Interviewer: The target is 2-oxo-4-hydroxy-4-carboxy-5-ureidoimidazoline decarboxylase from Actinomycetes.

Target sequence: MDLNEFNRLPADDARTALRPCLDVDRWIDGVVEARPYPDAESAVEAARTSANPLSDDEINQAMSHHPRIGEKSKGSGAEAAHSSREQAGLGALGGDVQKRLAAGNAAYEERFDRVFLIRAAGRDPEEILGELNRRMANTAADELAEVGEQLIQIAALRLEGLLV

Starting minibinder: MPREERREIVGAAYQALKEKVAEHGKDPDAIAEGVVERAYELTDPEQRVHFLRAALLFLEGFGFGLSPEQVERMAERFEEVIRSQ

Here is the predicted structure of the unmutated complex.
């Protein structure tokens, strides 16, 4: 939808459109309440700053909607469409790289008891593996904070893609 | 095993592997023995299996600058120790 369309949506319809970007009420309400935006860049900047930093509970709630890196979302809705676009650069994974990503994901889940989350858009598989390795050294608290930051970056990219 | 204990063991396995790679460079036997020593220092037999299986995942996922042949040699040693528990 274009920006003027987004700016004119009834609040409940705007909330519905934003939920696939980040399923956190405080973030959604902050973005809706700051309308109208003068340009798409301003809306995307509001997405980066709304509810940032996220609380631990907000991060855990938002994480329930994210597939593993290298996996396709199973749904056909707006969230599935976002996930497919975000992973497009990973579509032709070779067998060796796919095995290393699967092992790294499994190791991360053993370490932190959650799916590995990273803004995959604009990164090649070796960069993702490098970040996975680096983040393995984080404390639980530092890693949760990084997850929150990645969720916000993903939300901003999704809003940018929503706005033409 | 409790979820928190499992996470601590996995973290210890990562740290041991990182330390031994830094200490021994490209010597897979020295790295593997160092990691096994840390496993015995830090864990009981049940935990040790989990520790070494986590180390196998880290080697498979990250490689640590080792060749596939060197990684396989370390993996064989870790699996041998796992079987002996």

Designer: Every structure and outcome here is a computed prediction, not a laboratory measurement.

Interviewer: Does the binder with p.Arg7Lys + p.Val10Thr outperform the starting template?

Designer: No, it is predicted to do far worse. In the template's first helix, Arg7 rests against target Arg111 and Phe112, and Val10 against target Glu110 and Arg111. The candidate has no reliable placement, and this pair alone cannot show which substitution is responsible.

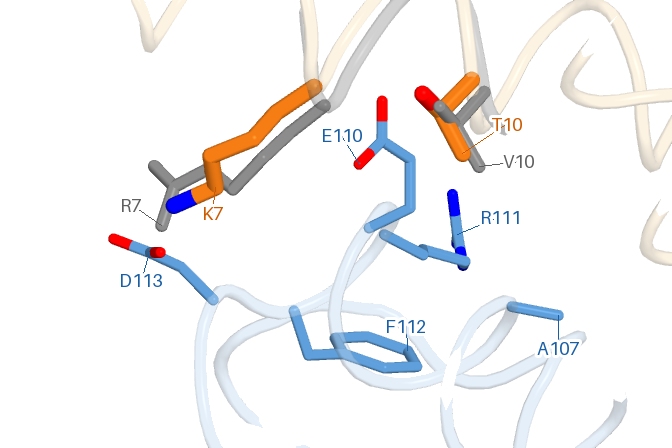
Binder p.Arg7Lys + p.Val10Thr near target Glu110, Arg111 and Phe112, with old side chains gray, new ones orange and target residues blue. The close-ups each come from a single predicted structure, whose polar contacts are dashed; some don't hold up in repeat predictions, and the text doesn't count them.

Interviewer: Does p.Arg3Tyr + p.Tyr14Trp make a weaker binder?

Designer: Yes, predicted binding is much weaker, with no dependable pose. Tyrosine cannot keep binder Arg3's salt bridge to target Asp113, and tryptophan may not reproduce binder Tyr14's hydrogen bonds to target Asn133. Either could matter.

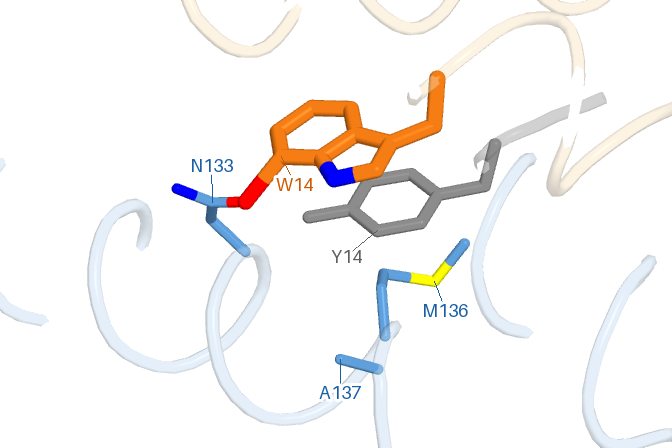
Binder p.Tyr14Trp beside target Asn133, Met136 and Ala137.

Interviewer: Is binding preserved, improved or reduced following p.Phe62Asn?

Designer: Sharply reduced, as modelled. Phe62, on the binder's third helix, nestles against target Gly104, Leu132, Asn133 and Met136. The candidate's position is uncertain, but small, polar asparagine probably cannot cover that largely nonpolar patch.

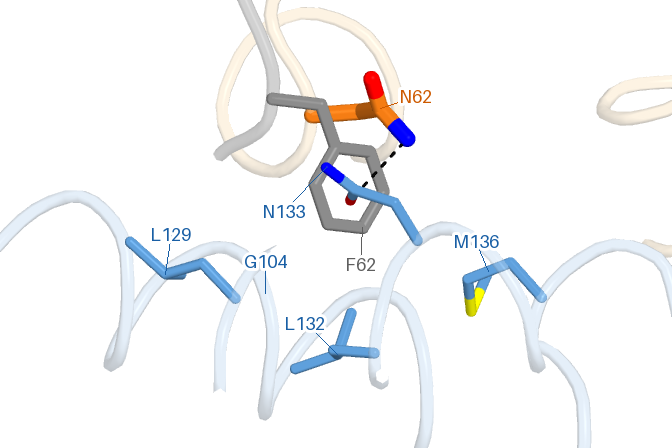
Binder p.Phe62Asn among target Gly104, Leu132, Asn133 and Met136.

Interviewer: Does p.Arg7Lys alone beat the template?

Designer: Yes, it is predicted to bind better and becomes the template. Lysine touches target Arg111 and Phe112 just as arginine does, so the contacts don't explain the gain. The result does implicate p.Val10Thr in the earlier pair's decline.

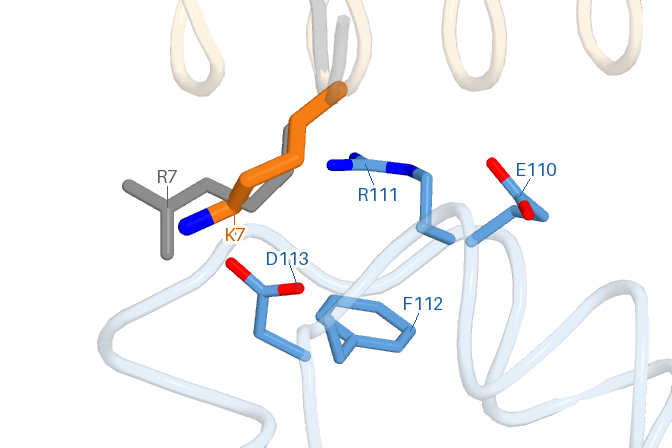
Binder p.Arg7Lys beside target Arg111 and Phe112.

Interviewer: Does p.Lys7Tyr + p.Gly61Ala weaken binding?

Designer: No, predicted binding is stronger, and both substitutions carry forward. Binder Tyr7 leaves target Phe112, lies along Glu110, Arg111 and Asp113, and hydrogen-bonds to Asp113. Where binder Gly61 only skims the surface, alanine settles against target Ala103, though binder Phe62 loses target Gly104. Neither substitution can take sole credit.

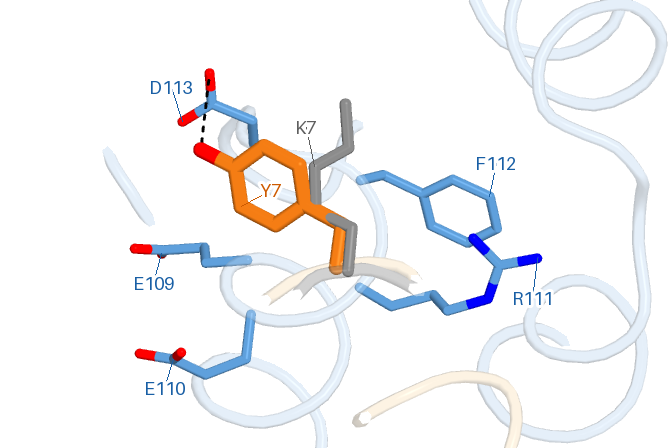
Binder p.Lys7Tyr beside target Glu110, Arg111, Phe112 and Asp113.

Interviewer: What happens to binding with p.Glu60Leu?

Designer: It is predicted to fall steeply. Binder Glu60 leans on target Ala103, whereas leucine merely grazes Ala103 and Arg100. Binder Tyr7 also loses target Arg111, and binder Leu57 loses Ala103, suggesting a wider loosening despite the greasier side chain.

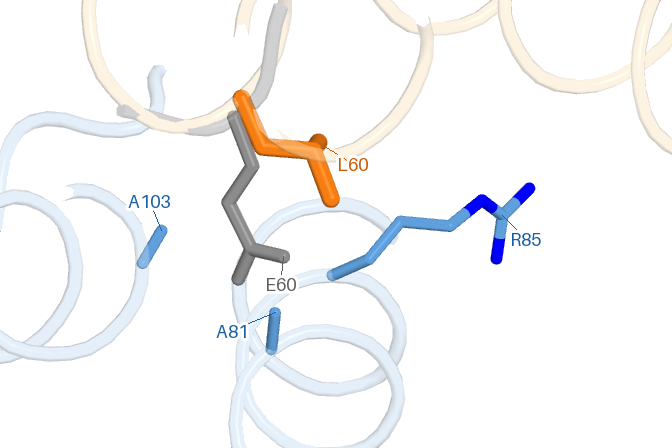
Binder p.Glu60Leu near target Ala81, Arg85 and Ala103, with the old binder laid onto the new pose.

Interviewer: Is it fair to say p.Glu60Arg outperforms the template?

Designer: No, it fares far worse in the prediction and finds no convincing placement. A longer, positive side chain replaces the glutamate by target Ala103, and may be unwelcome near target Lys99 and Arg100.

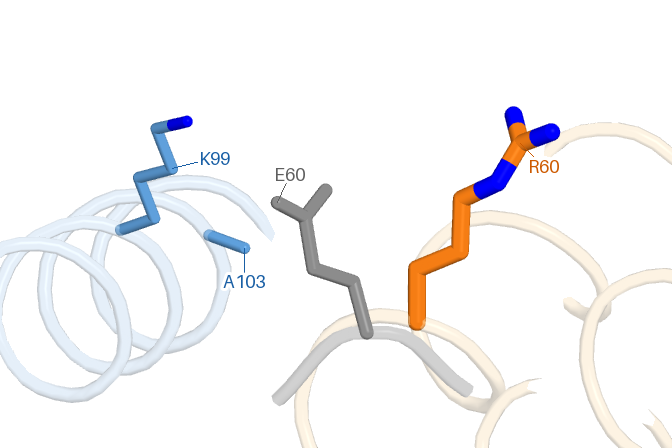
Binder p.Glu60Arg near target Lys99 and Ala103.

Interviewer: Is the binder weaker with p.Val10Ser + p.Glu60Asp?

Designer: Yes, it is expected to be much weaker, and its pose is unresolved. Serine offers target Glu110 and Arg111 less nonpolar surface than valine, while aspartate keeps glutamate's charge with less reach toward target Ala103. Their effects can't be separated here.

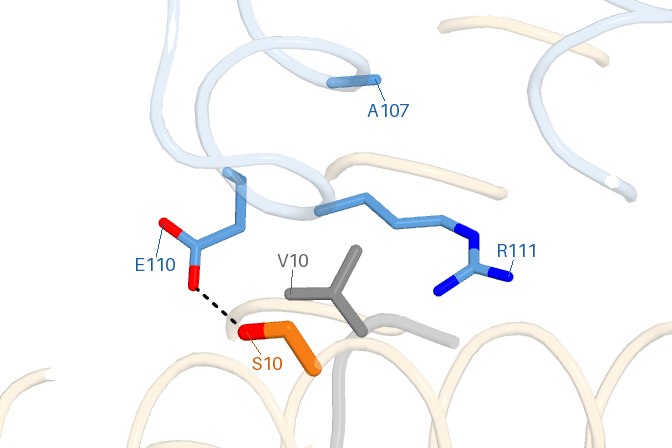
Binder p.Val10Ser beside target Ala107, Glu110 and Arg111.

Interviewer: Does binding hold, rise or fall after p.Gly11Gln?

Designer: Predicted binding falls a long way. Binder Gly11 hardly reaches target Arg111; glutamine presses against it, and binder Ala61's backbone gains a hydrogen bond to target Arg100. Those added contacts don't explain the drop, though the extra bulk might shift the binder unfavorably.

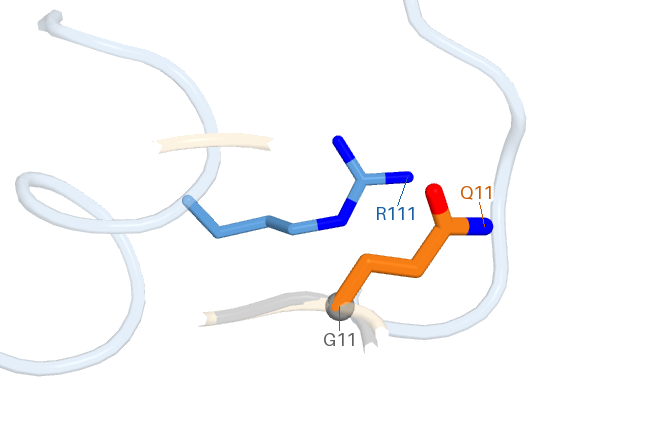
Binder p.Gly11Gln beside target Arg111, with the old binder laid onto the new pose.

Interviewer: Does the p.Val10Asp candidate surpass the template?

Designer: No, its computed binding is far poorer, with no trustworthy pose. Valine fits against target Glu110 and Arg111, probably using their hydrocarbon stems. Aspartate would put a negative charge beside Glu110. The threonine and serine candidates are also consistent with a dislike of polarity here.

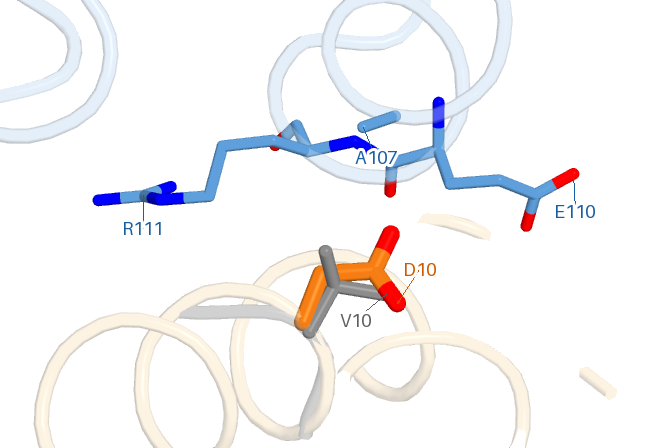
Binder p.Val10Asp laid onto the template's pose, near target Ala107, Glu110 and Arg111.

Interviewer: Does p.Tyr7Met cost binding strength?

Designer: No, it is predicted to strengthen binding, and this becomes the template. Methionine gives up tyrosine's hydrogen bond to target Asp113 and its contact with Glu110, but still touches Arg111 and Asp113 and regains Phe112. A flexible, nonpolar chain may fit this spot well enough to outweigh the lost bond.

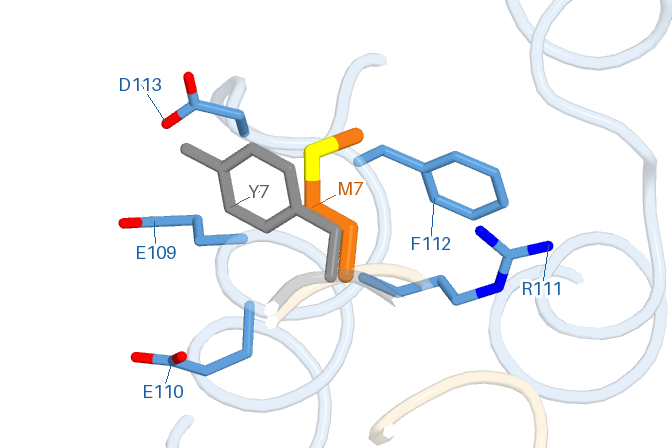
Binder p.Tyr7Met beside target Glu110, Arg111, Phe112 and Asp113.

Interviewer: Is binding kept, improved or reduced with p.Tyr14Ala?

Designer: Greatly reduced, by prediction. Binder Tyr14 hydrogen-bonds to the side chain and backbone of target Asn133 and lies against Met136 and Ala137. Alanine makes no lasting contact. Binder Lys18 takes over the bonding to Asn133 without a rescue, which suggests the ring's packing matters too.

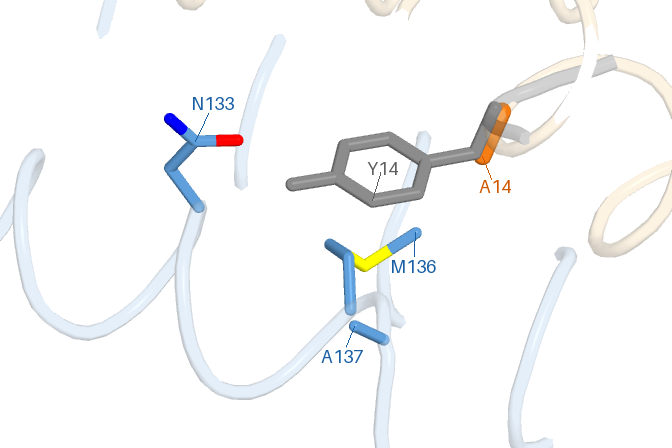
Binder p.Tyr14Ala beside target Asn133, Met136 and Ala137.

Interviewer: Would you say p.Leu57Lys outperforms the template?

Designer: No, predicted performance is on par, so the template keeps Leu57. Leucine covers target Ala103, Ala106 and Ala107. Lysine retains Ala106 and Ala107 and forms a salt bridge to target Glu110, while binder Arg6 loses its own bridge there. The gains and losses plausibly cancel.

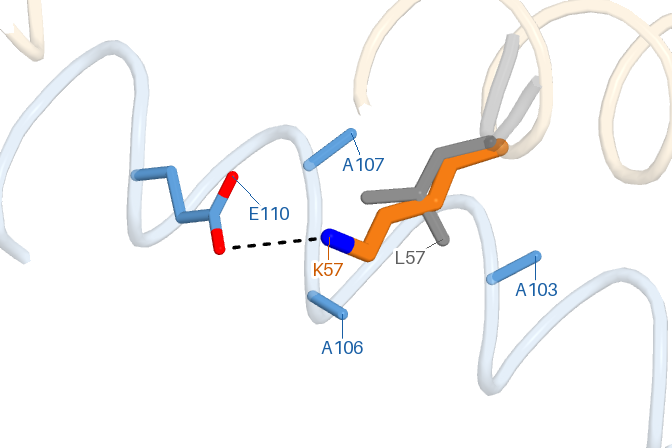
Binder p.Leu57Lys beside target Ala103, Ala106, Ala107 and Glu110.

Interviewer: Does p.Leu57Phe give a weaker binder?

Designer: Yes, far weaker as modelled, with no settled arrangement on the target. The target's alanine patch accepts leucine or lysine, both aliphatic chains, so a broad, rigid ring may simply not fit between the helices.

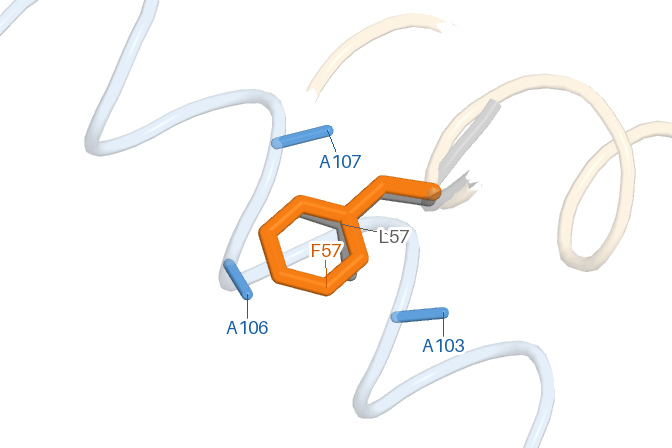
Binder p.Leu57Phe laid onto the template's pose, near target Ala103, Ala106 and Ala107.

Interviewer: How does binding respond to p.Phe62Val?

Designer: It is predicted to drop heavily, and the binder cannot be placed with confidence. Valine is nonpolar but probably too short to span target Leu132, Asn133 and Met136 as phenylalanine does. Hydrophobicity alone seems insufficient.

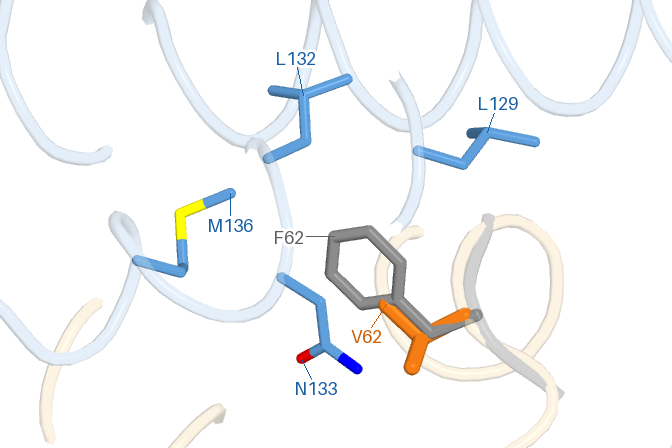
Binder p.Phe62Val laid onto the template's pose, near target Leu132, Asn133 and Met136.

Interviewer: Does p.Phe62Gln do better than the template?

Designer: No, it is expected to bind far worse. Glutamine still touches target Asn133 and Met136 and hydrogen-bonds to Asn133's backbone, but loses Leu132. Elsewhere, binder Tyr14 loses its bonds to Asn133 and meets target Arg111, binder Arg6 switches its salt bridge from target Glu110 to Asp113, and binder His50 hydrogen-bonds to Glu110. The new polar contacts apparently cannot replace the ring.

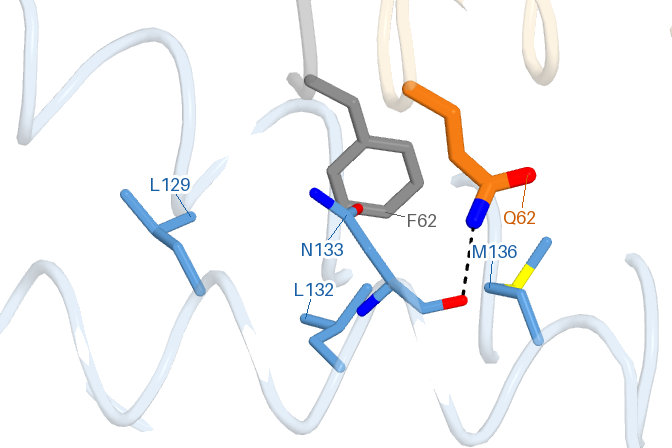
Binder p.Phe62Gln among target Leu129, Leu132, Asn133 and Met136.

Interviewer: Which candidate is best overall?

Designer: The one carrying p.Arg7Met + p.Gly61Ala relative to the start. It is predicted to bind far better than the starting design, with a confidently modelled interface.

Its sequence: MPREERMEIVGAAYQALKEKVAEHGKDPDAIAEGVVERAYELTDPEQRVHFLRAALLFLEAFGFGLSPEQVERMAERFEEVIRSQ

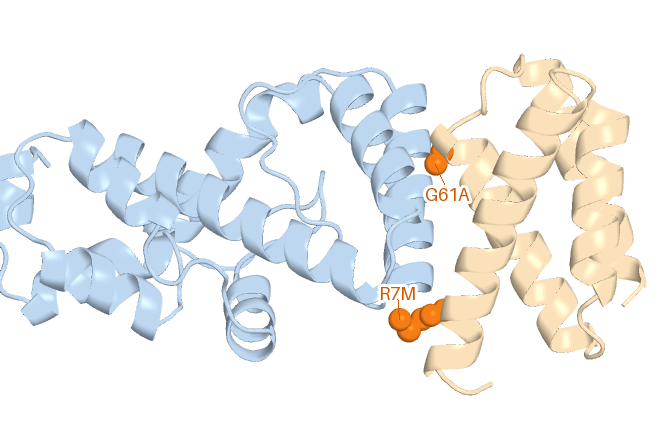
The final complex, with the target pale blue, the binder pale orange and the side chains of p.Arg7Met + p.Gly61Ala as orange spheres.

Interviewer: What does this target want from a binder?

Designer: The predictions favor aromatic anchors on the target helix bearing Asn133 and Met136: binder Phe62 for nonpolar coverage, and Tyr14 for packing and hydrogen bonds. Binder Phe58 also touches target Ala107 and Met136, though no candidate varies it.

Along the target's alanine-rich helix, they favor an aliphatic chain at binder position 57, either leucine or lysine, with glutamate at 60 and alanine at 61, although that alanine is never assessed alone. Against target residues 110 to 113, they favor flexible methionine at binder position 7 and nonpolar valine at 10, flanked by salt bridges from binder Arg3 and Arg6.

They disfavor shrinking the binder's aromatic anchors, polarity at 10, glutamine's bulk at 11, a phenyl ring at 57, and leucine or arginine at 60. Close, well-shaped packing appears to matter more here than extra hydrogen bonds.